Engineer: A histidine at the very end of the chain marks one edge of this site, a patch of strands bordered by an acidic loop. The target is an ABM domain-containing protein from Paenibacillus, and the binder is a nanobody.

Target sequence: MFVKMYIYHVNLTRIAEYEKIMERADKLYKRYVNYELFYMESEEDPGKFIEVQTYASEELYEIGHKLINKDPEFMDLYQSFEAVLAPHNKEIHEETLRDH

Starting nanobody: QVQLVESGGGLVQAGGSLRLSCAASGRTDGLKILGWFRQAPGKEREIVGAIEWDDGITYYADSVRGRVTISRDYAQNTVYLQMNSLKPEDTAVYYCAAIVTERDDDGGDPERVLYWGQGTQVTVSS

The predicted pose of the binder on its target:
């Protein structure tokens, strides 16, 4: 199993917009790769999200994302995603995780 | 260098409760995030929730929100999943997972490694 994980902060007034962006992203990704998407808001820190994407293999991830990155909709989605991040904390913590 | 051992699974009636444990052993000084996943028969493995080891910040999937609590015991390197109001849909093998930052003896960049437990069966009868 190959896992991508992200932790970031979403603008509290734009959570509904964030959720729609995630739905659009999931539809886009699934055109190119079989994966699962999970995102969860922190209980203690409103607006803080963990996003987890699971892939059967790193190779499937790499092949799928080469195609996703060429789709014009991806840039629009990424710009929309950046726009809903918390104004005072736009950092995205990223982890690439391989089974040991 | 990390081993994860789940326990506390079993058979429970709908509406009941179970507490799962995940004990981490070995080189645990780099523990960063621990999570619970589950896999029901014929379904993909899905996340249940996670906890940031240092800060205790927790996250829960919508499917279990309000019914589960994740907590930790620093002294025993153990994470718990308290499950209440169990439903037949919660029937699955539950896996503990840990993200560990490991540093090579050679002074290289830290590496993040994902460890999985063997899983524990939870069966909820109606």

What kind of evidence do we have?

Analyst: Every structure and outcome here is computed, and none is measured. Numbering runs sequentially along each chain, with no antibody scheme. Each step edits the parent, meaning the best binder so far.

Engineer: If we put tyrosine in place of Thr58 and histidine in place of Arg112, should we expect the binder to improve?

Analyst: No, expect a steep decline. In the parent, Thr58 in CDR2 hydrogen-bonds to the target's Ser42, Glu43 and Glu44, largely through backbone atoms, while Arg112 in CDR3 forms a salt bridge with its Glu95. The variant has no reliable placement, and either edit could be responsible.

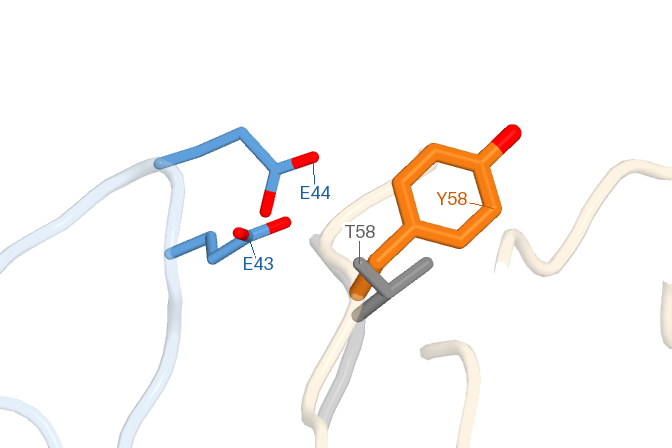
Tyrosine in place of Thr58 near target Glu43 and Glu44, with the old side chain gray, the new one orange and target residues blue. Dashes in these pictures mark polar contacts in a single prediction; some don't hold up in repeat predictions, and the text doesn't count them.

Engineer: What's the predicted binding outcome of lysine in place of Ile33?

Analyst: A reduction. This CDR1 position keeps its contact with target Met5 and gains a salt bridge to target Glu95, but the binder's Tyr59 loses touch with target Phe49. The added charge pair is apparently no net benefit in this parent.

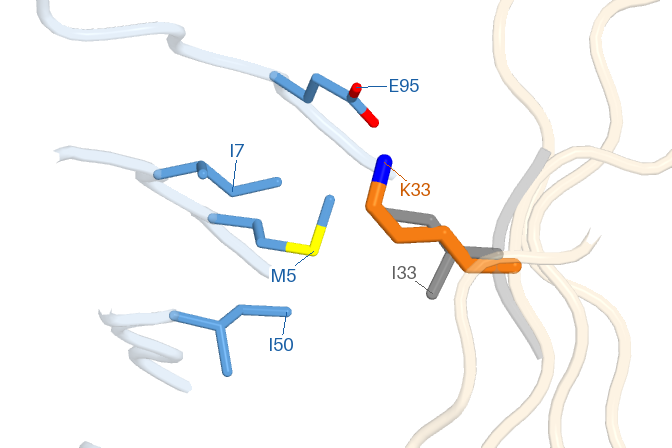
Lysine in place of Ile33, with target Met5, Ile7, Ile50 and Glu95.

Engineer: Describe the change in predicted affinity from aspartate in place of Lys32.

Analyst: Predicted affinity falls. Neither side chain makes a lasting contact with the target from this CDR1 position, so the contacts don't explain the drop.

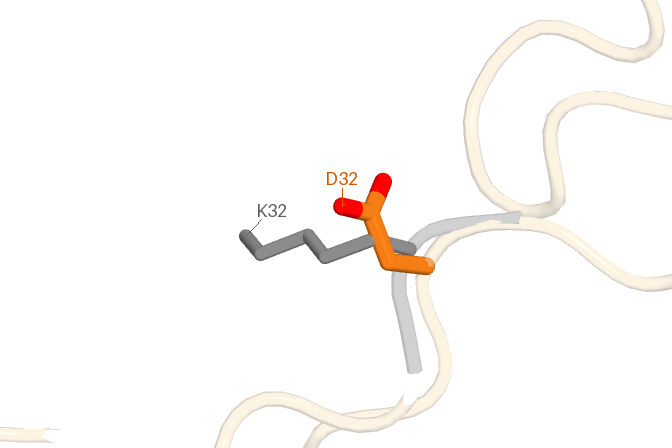
Aspartate in place of Lys32, with no target residue close enough to draw.

Engineer: With tyrosine in place of Thr58 and serine in place of Arg112, should we expect improvement?

Analyst: No, expect a large decline, with no dependable bound arrangement. Serine is too short and neutral to reproduce the salt bridge to target Glu95, and the tyrosine ring may crowd the acidic loop. These possibilities remain entangled.

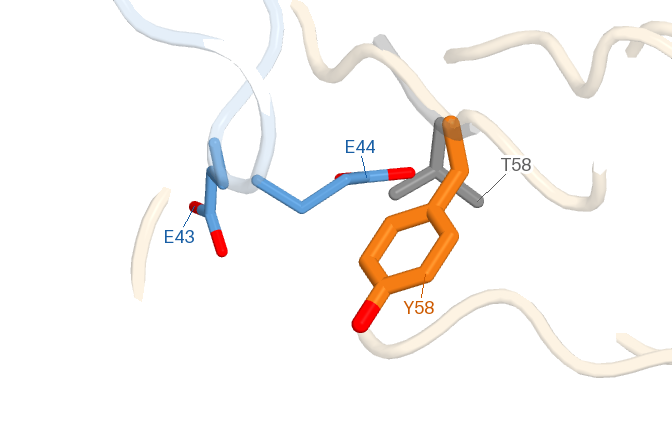
Tyrosine in place of Thr58, beside target Glu43 and Glu44.

Engineer: What's the predicted outcome of tryptophan in place of Gly56 and methionine in place of Tyr59?

Analyst: A large reduction, and the complex becomes uncertain. Both positions are in CDR2. Gly56 only grazes target Glu44, whereas Tyr59 lies against the target's Met40, Ser42, Phe49 and Ile50. Losing that broad ring could hurt, as could adding bulk where glycine allows a tight turn.

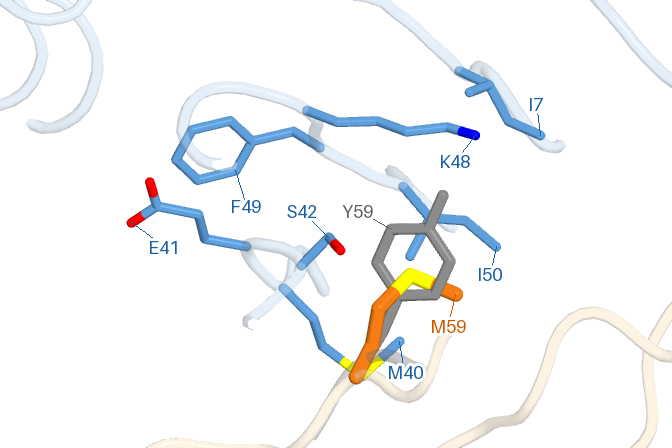
Methionine in place of Tyr59, with target residues including Met40, Ser42, Phe49 and Ile50.

Engineer: How does predicted affinity change with threonine in place of both Tyr59 and Leu114?

Analyst: It falls sharply, leaving no trustworthy pose. The parent's Leu114, in CDR3, touches target Val3 and pairs its backbone with target Arg98 and His100. Threonine offers less hydrophobic surface at both positions, which may weaken either patch.

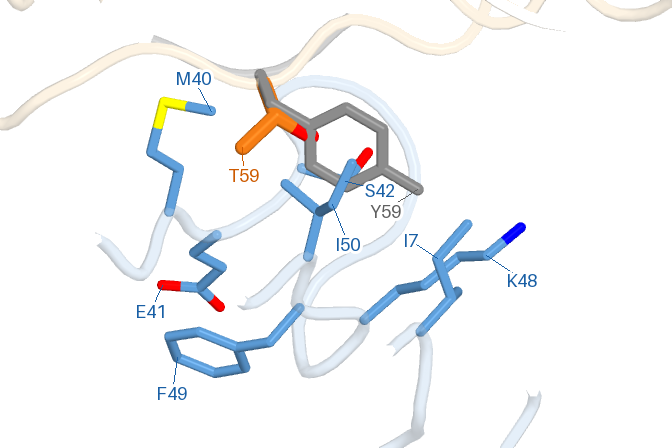
Threonine in place of Tyr59, overlaid on the parent's pose near target Met40, Phe49 and Ile50.

Engineer: If we introduce proline in place of Thr58 and methionine in place of Leu114, should the binder improve?

Analyst: No, expect a severe decline, with the docking unresolved. Proline lacks an amide hydrogen and could disrupt backbone bonding to the target's acidic loop. Methionine looks like a milder change beside target Val3, but its effect isn't isolated.

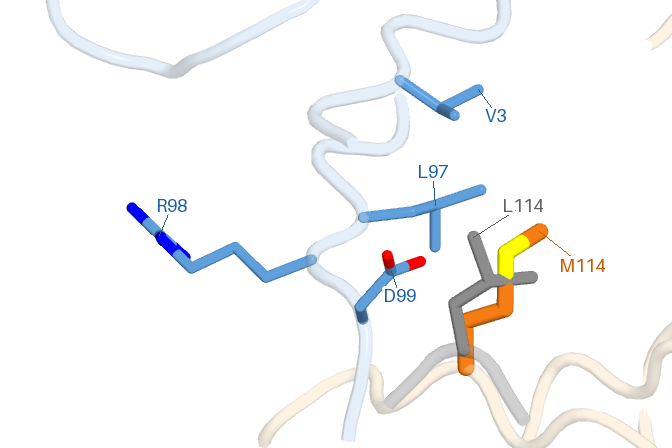
Methionine in place of Leu114, with target Val3, Leu97, Arg98 and Asp99.

Engineer: What's the predicted binding outcome of serine in place of Tyr115?

Analyst: A reduction. This CDR3 tyrosine rests against the target's terminal His100, which serine hardly reaches. The lost ring contact is the likely cost.

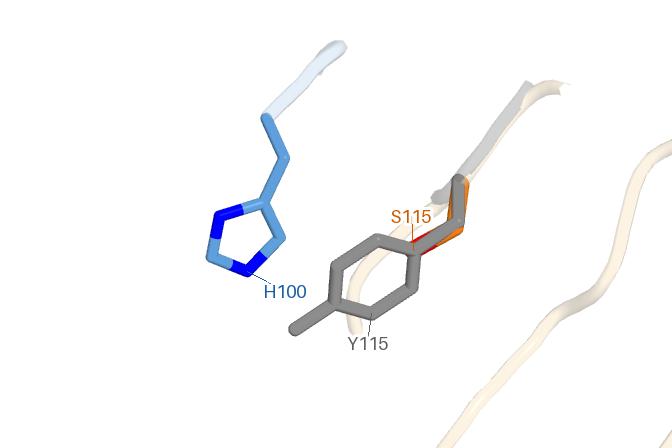
Serine in place of Tyr115, beside target His100.

Engineer: Describe the predicted effect of arginine in place of Thr58 and proline in place of Arg112.

Analyst: Predicted affinity rises, and this becomes the parent. Arg58 keeps backbone bonds to target Glu43 and Glu44 and adds a salt bridge to Glu44, a natural match for an acidic loop. Pro112 gives up the bridge to target Glu95 but still touches target Leu97.

The framework contacts shift too: binder Phe37 meets target Phe38 and binder Arg45 pairs with target Glu36, displacing the contacts of the binder's Glu44 and Glu46. Neither edit can take sole credit, but the bridge to Glu95 is evidently dispensable here.

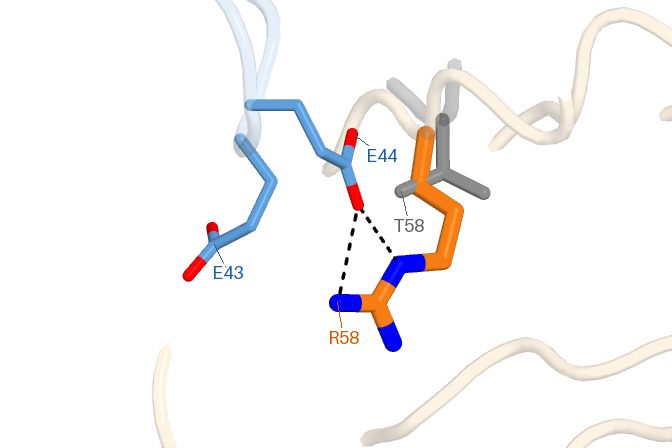
Arginine in place of Thr58, with target Glu43 and Glu44.

Engineer: With methionine in place of Glu52, should we expect improvement?

Analyst: No, expect a large decline. Glu52 in CDR2 forms a salt bridge with target Lys48, while neutral methionine finds no stable partner. Binder Arg58 also loses some packing against target Glu44. Since this edit stands alone, it points to the charge pair as an important anchor.

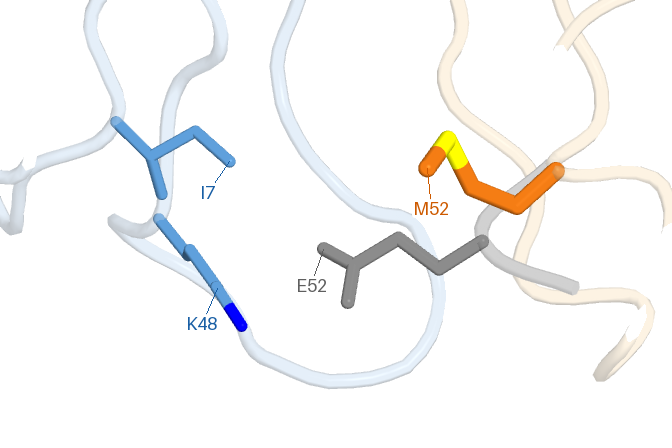
Methionine in place of Glu52, with target Ile7 and Lys48.

Engineer: What's the predicted outcome of aspartate in place of Lys32 and methionine in place of Leu34?

Analyst: An improvement, and both CDR1 edits carry forward. The contacts don't readily explain it: Met34, like leucine, has no steady target partner, and Asp32 sits near the like charge of target Glu95. In the framework, Glu44 and Glu46 regain the target's Glu36 and Phe38 from Arg45 and Phe37, and Arg45 now touches target Met1. The effect may be indirect. Aspartate alone hurt an earlier parent, but the background has changed, so we can't simply credit methionine.

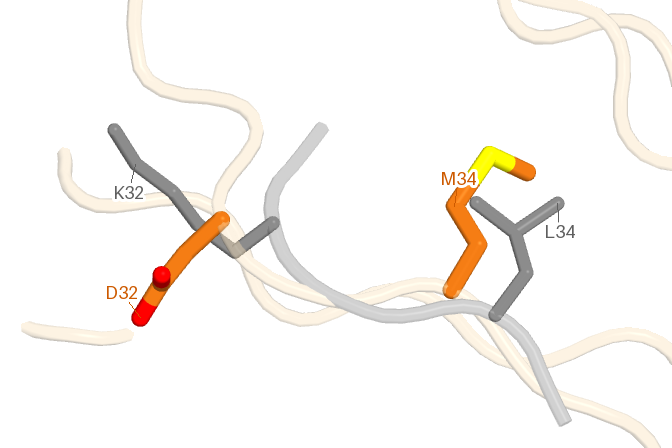
Aspartate in place of Lys32 and methionine in place of Leu34, with no target residue close enough to draw.

Engineer: How does predicted affinity respond to lysine in place of Gly56 and leucine in place of Tyr115?

Analyst: It falls steeply, and no convincing complex emerges. Lysine might seem suited to nearby target Glu44, but it costs the loop glycine's flexibility. Leucine removes the ring against target His100. Either could contribute.

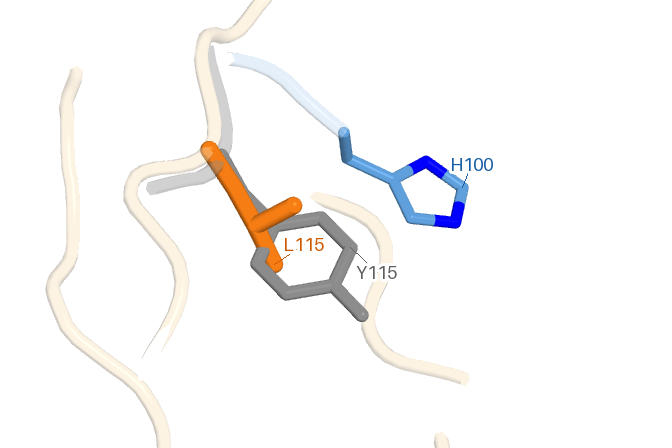
Leucine in place of Tyr115, overlaid on the parent's pose beside target His100.

Engineer: If we introduce asparagine in place of Gly56 and phenylalanine in place of Arg58, should the binder improve?

Analyst: No, expect a large decline, with the binder's position in doubt. Phenylalanine cannot keep the salt bridge to target Glu44 and brings a nonpolar ring to a charged loop. The loss of glycine may add to the damage.

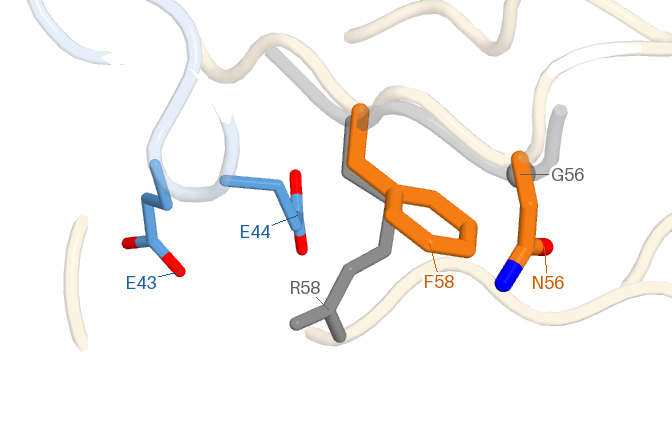
Phenylalanine in place of Arg58 and asparagine in place of Gly56, near target Glu43 and Glu44.

Engineer: What's the predicted outcome of methionine in place of Glu52 and aspartate in place of Tyr59?

Analyst: A large reduction, without a credible pose. Removing the partner of target Lys48 is already costly alone. Aspartate would also put a charge against the target's hydrophobic Met40 and Ile50, though its share is unknown.

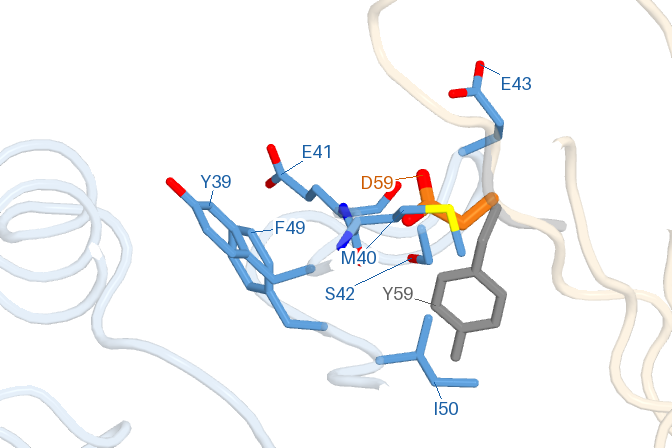
Aspartate in place of Tyr59, overlaid on the parent's pose near target Met40, Glu41, Phe49 and Ile50.

Engineer: Describe the change in predicted affinity from tryptophan in place of Arg58.

Analyst: Predicted affinity falls sharply. Tryptophan keeps the backbone pairing with target Glu43 and hydrogen-bonds to target Ser42 and Glu44, but the salt bridge is gone. Binder Arg65 also loses its bridge to target Glu43, and binder Arg45 leaves target Met1. Threonine holds a pose here without a charge, so ring bulk may matter too, which would fit the tyrosine and phenylalanine variants.

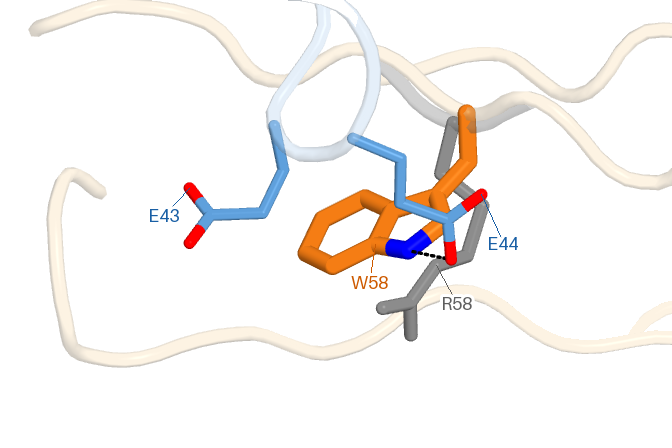
Tryptophan in place of Arg58, with target Glu43 and Glu44.

Engineer: With tryptophan in place of Glu52 and glutamate in place of Tyr115, should we expect improvement?

Analyst: No, expect a steep decline, and no well-defined complex. The pair removes both the charge facing target Lys48 and the ring against target His100. That agrees with the single edits at these positions, without showing which loss dominates.

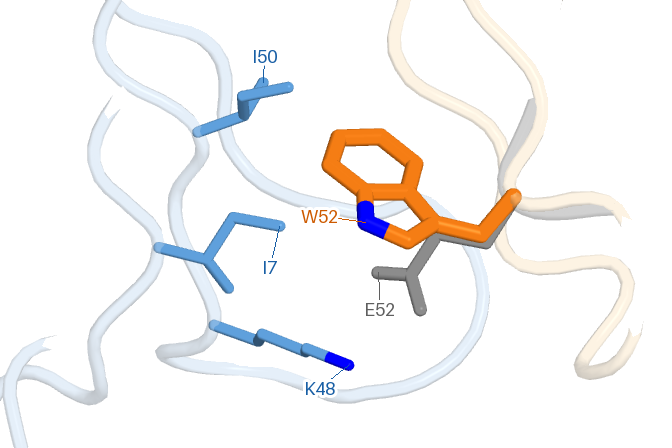
Tryptophan in place of Glu52, overlaid on the parent's pose with target Ile7, Lys48 and Ile50.

Engineer: What's the predicted binding outcome of leucine in place of Ile57 and asparagine in place of Tyr59?

Analyst: A large reduction, with the placement again unreliable. Ile57 in CDR2 only brushes the target's acidic loop and Lys48, while Tyr59 covers a broad patch. Swapping that ring for a small polar group is the likelier cause, although leucine isn't cleared.

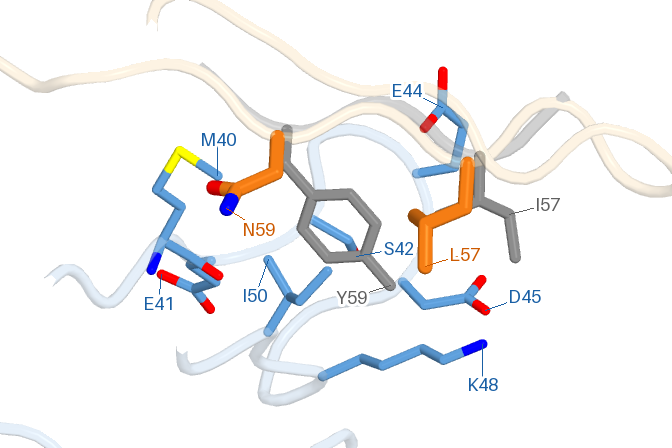
Asparagine in place of Tyr59 and leucine in place of Ile57, overlaid on the parent's pose near target Met40, Ser42, Glu44, Lys48 and Ile50.

Engineer: How does predicted affinity change with lysine in place of Ile33 on the current parent?

Analyst: It rises, and the edit is kept. Lysine's hydrocarbon stem plausibly substitutes for isoleucine against target Met5. Binder Tyr59 again loses target Phe49, and this time no bridge to target Glu95 appears, so the contacts don't explain the gain. Lysine may offset the charge of the binder's neighboring Asp32, which is absent from the earlier parent where this edit does harm.

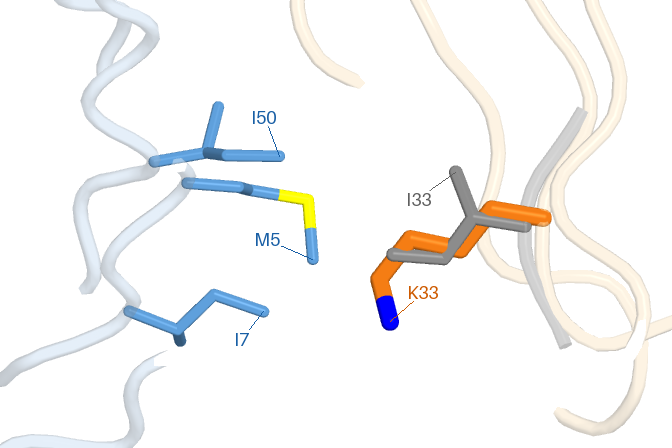
Lysine in place of Ile33, with target Met5, Ile7 and Ile50.

Engineer: Which design comes out best overall?

Analyst: That last one, which carries Asp32, Lys33, Met34, Arg58 and Pro112. It is predicted to bind far better than the start, with a confidently modelled interface.

Final nanobody: QVQLVESGGGLVQAGGSLRLSCAASGRTDGLDKMGWFRQAPGKEREIVGAIEWDDGIRYYADSVRGRVTISRDYAQNTVYLQMNSLKPEDTAVYYCAAIVTERDDDGGDPEPVLYWGQGTQVTVSS

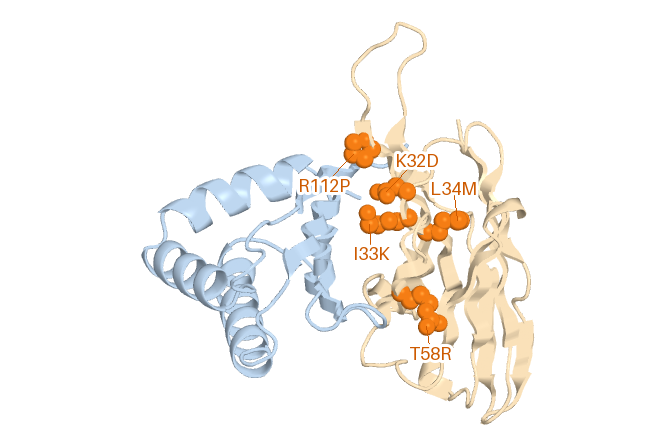
The final complex, with the target pale blue, the binder pale orange and side chains that differ from the start as orange spheres.

Engineer: So what does this target want from a binder?

Analyst: The predictions favor a CDR2 with complementary charges: glutamate at 52 for target Lys48, and arginine at 58 for target Glu44, with its backbone paired to Glu43. Tyr59 covers target Met40 and Ile50. Every variant replacing it or Gly56 fares badly, though always alongside another edit.

In CDR3, they favor nonpolar Ile99, Pro112 and Leu114 around target Met5, Leu97 and Val3, with the backbone of 114 bonded to the target's tail. Tyr115 seems worth keeping, although its contact with target His100 isn't evident in the final model. The framework contributes as well, with Ile47 against target Phe38 and Met40, and Trp116 against target Met1 and Asp99.

They argue against aromatic rings at 58, removing the charge at 52, and assuming that a salt bridge to target Glu95 must help. In CDR1, they favor Asp32, Lys33 and Met34 together on this background, while aspartate or lysine alone sets the starting binder back.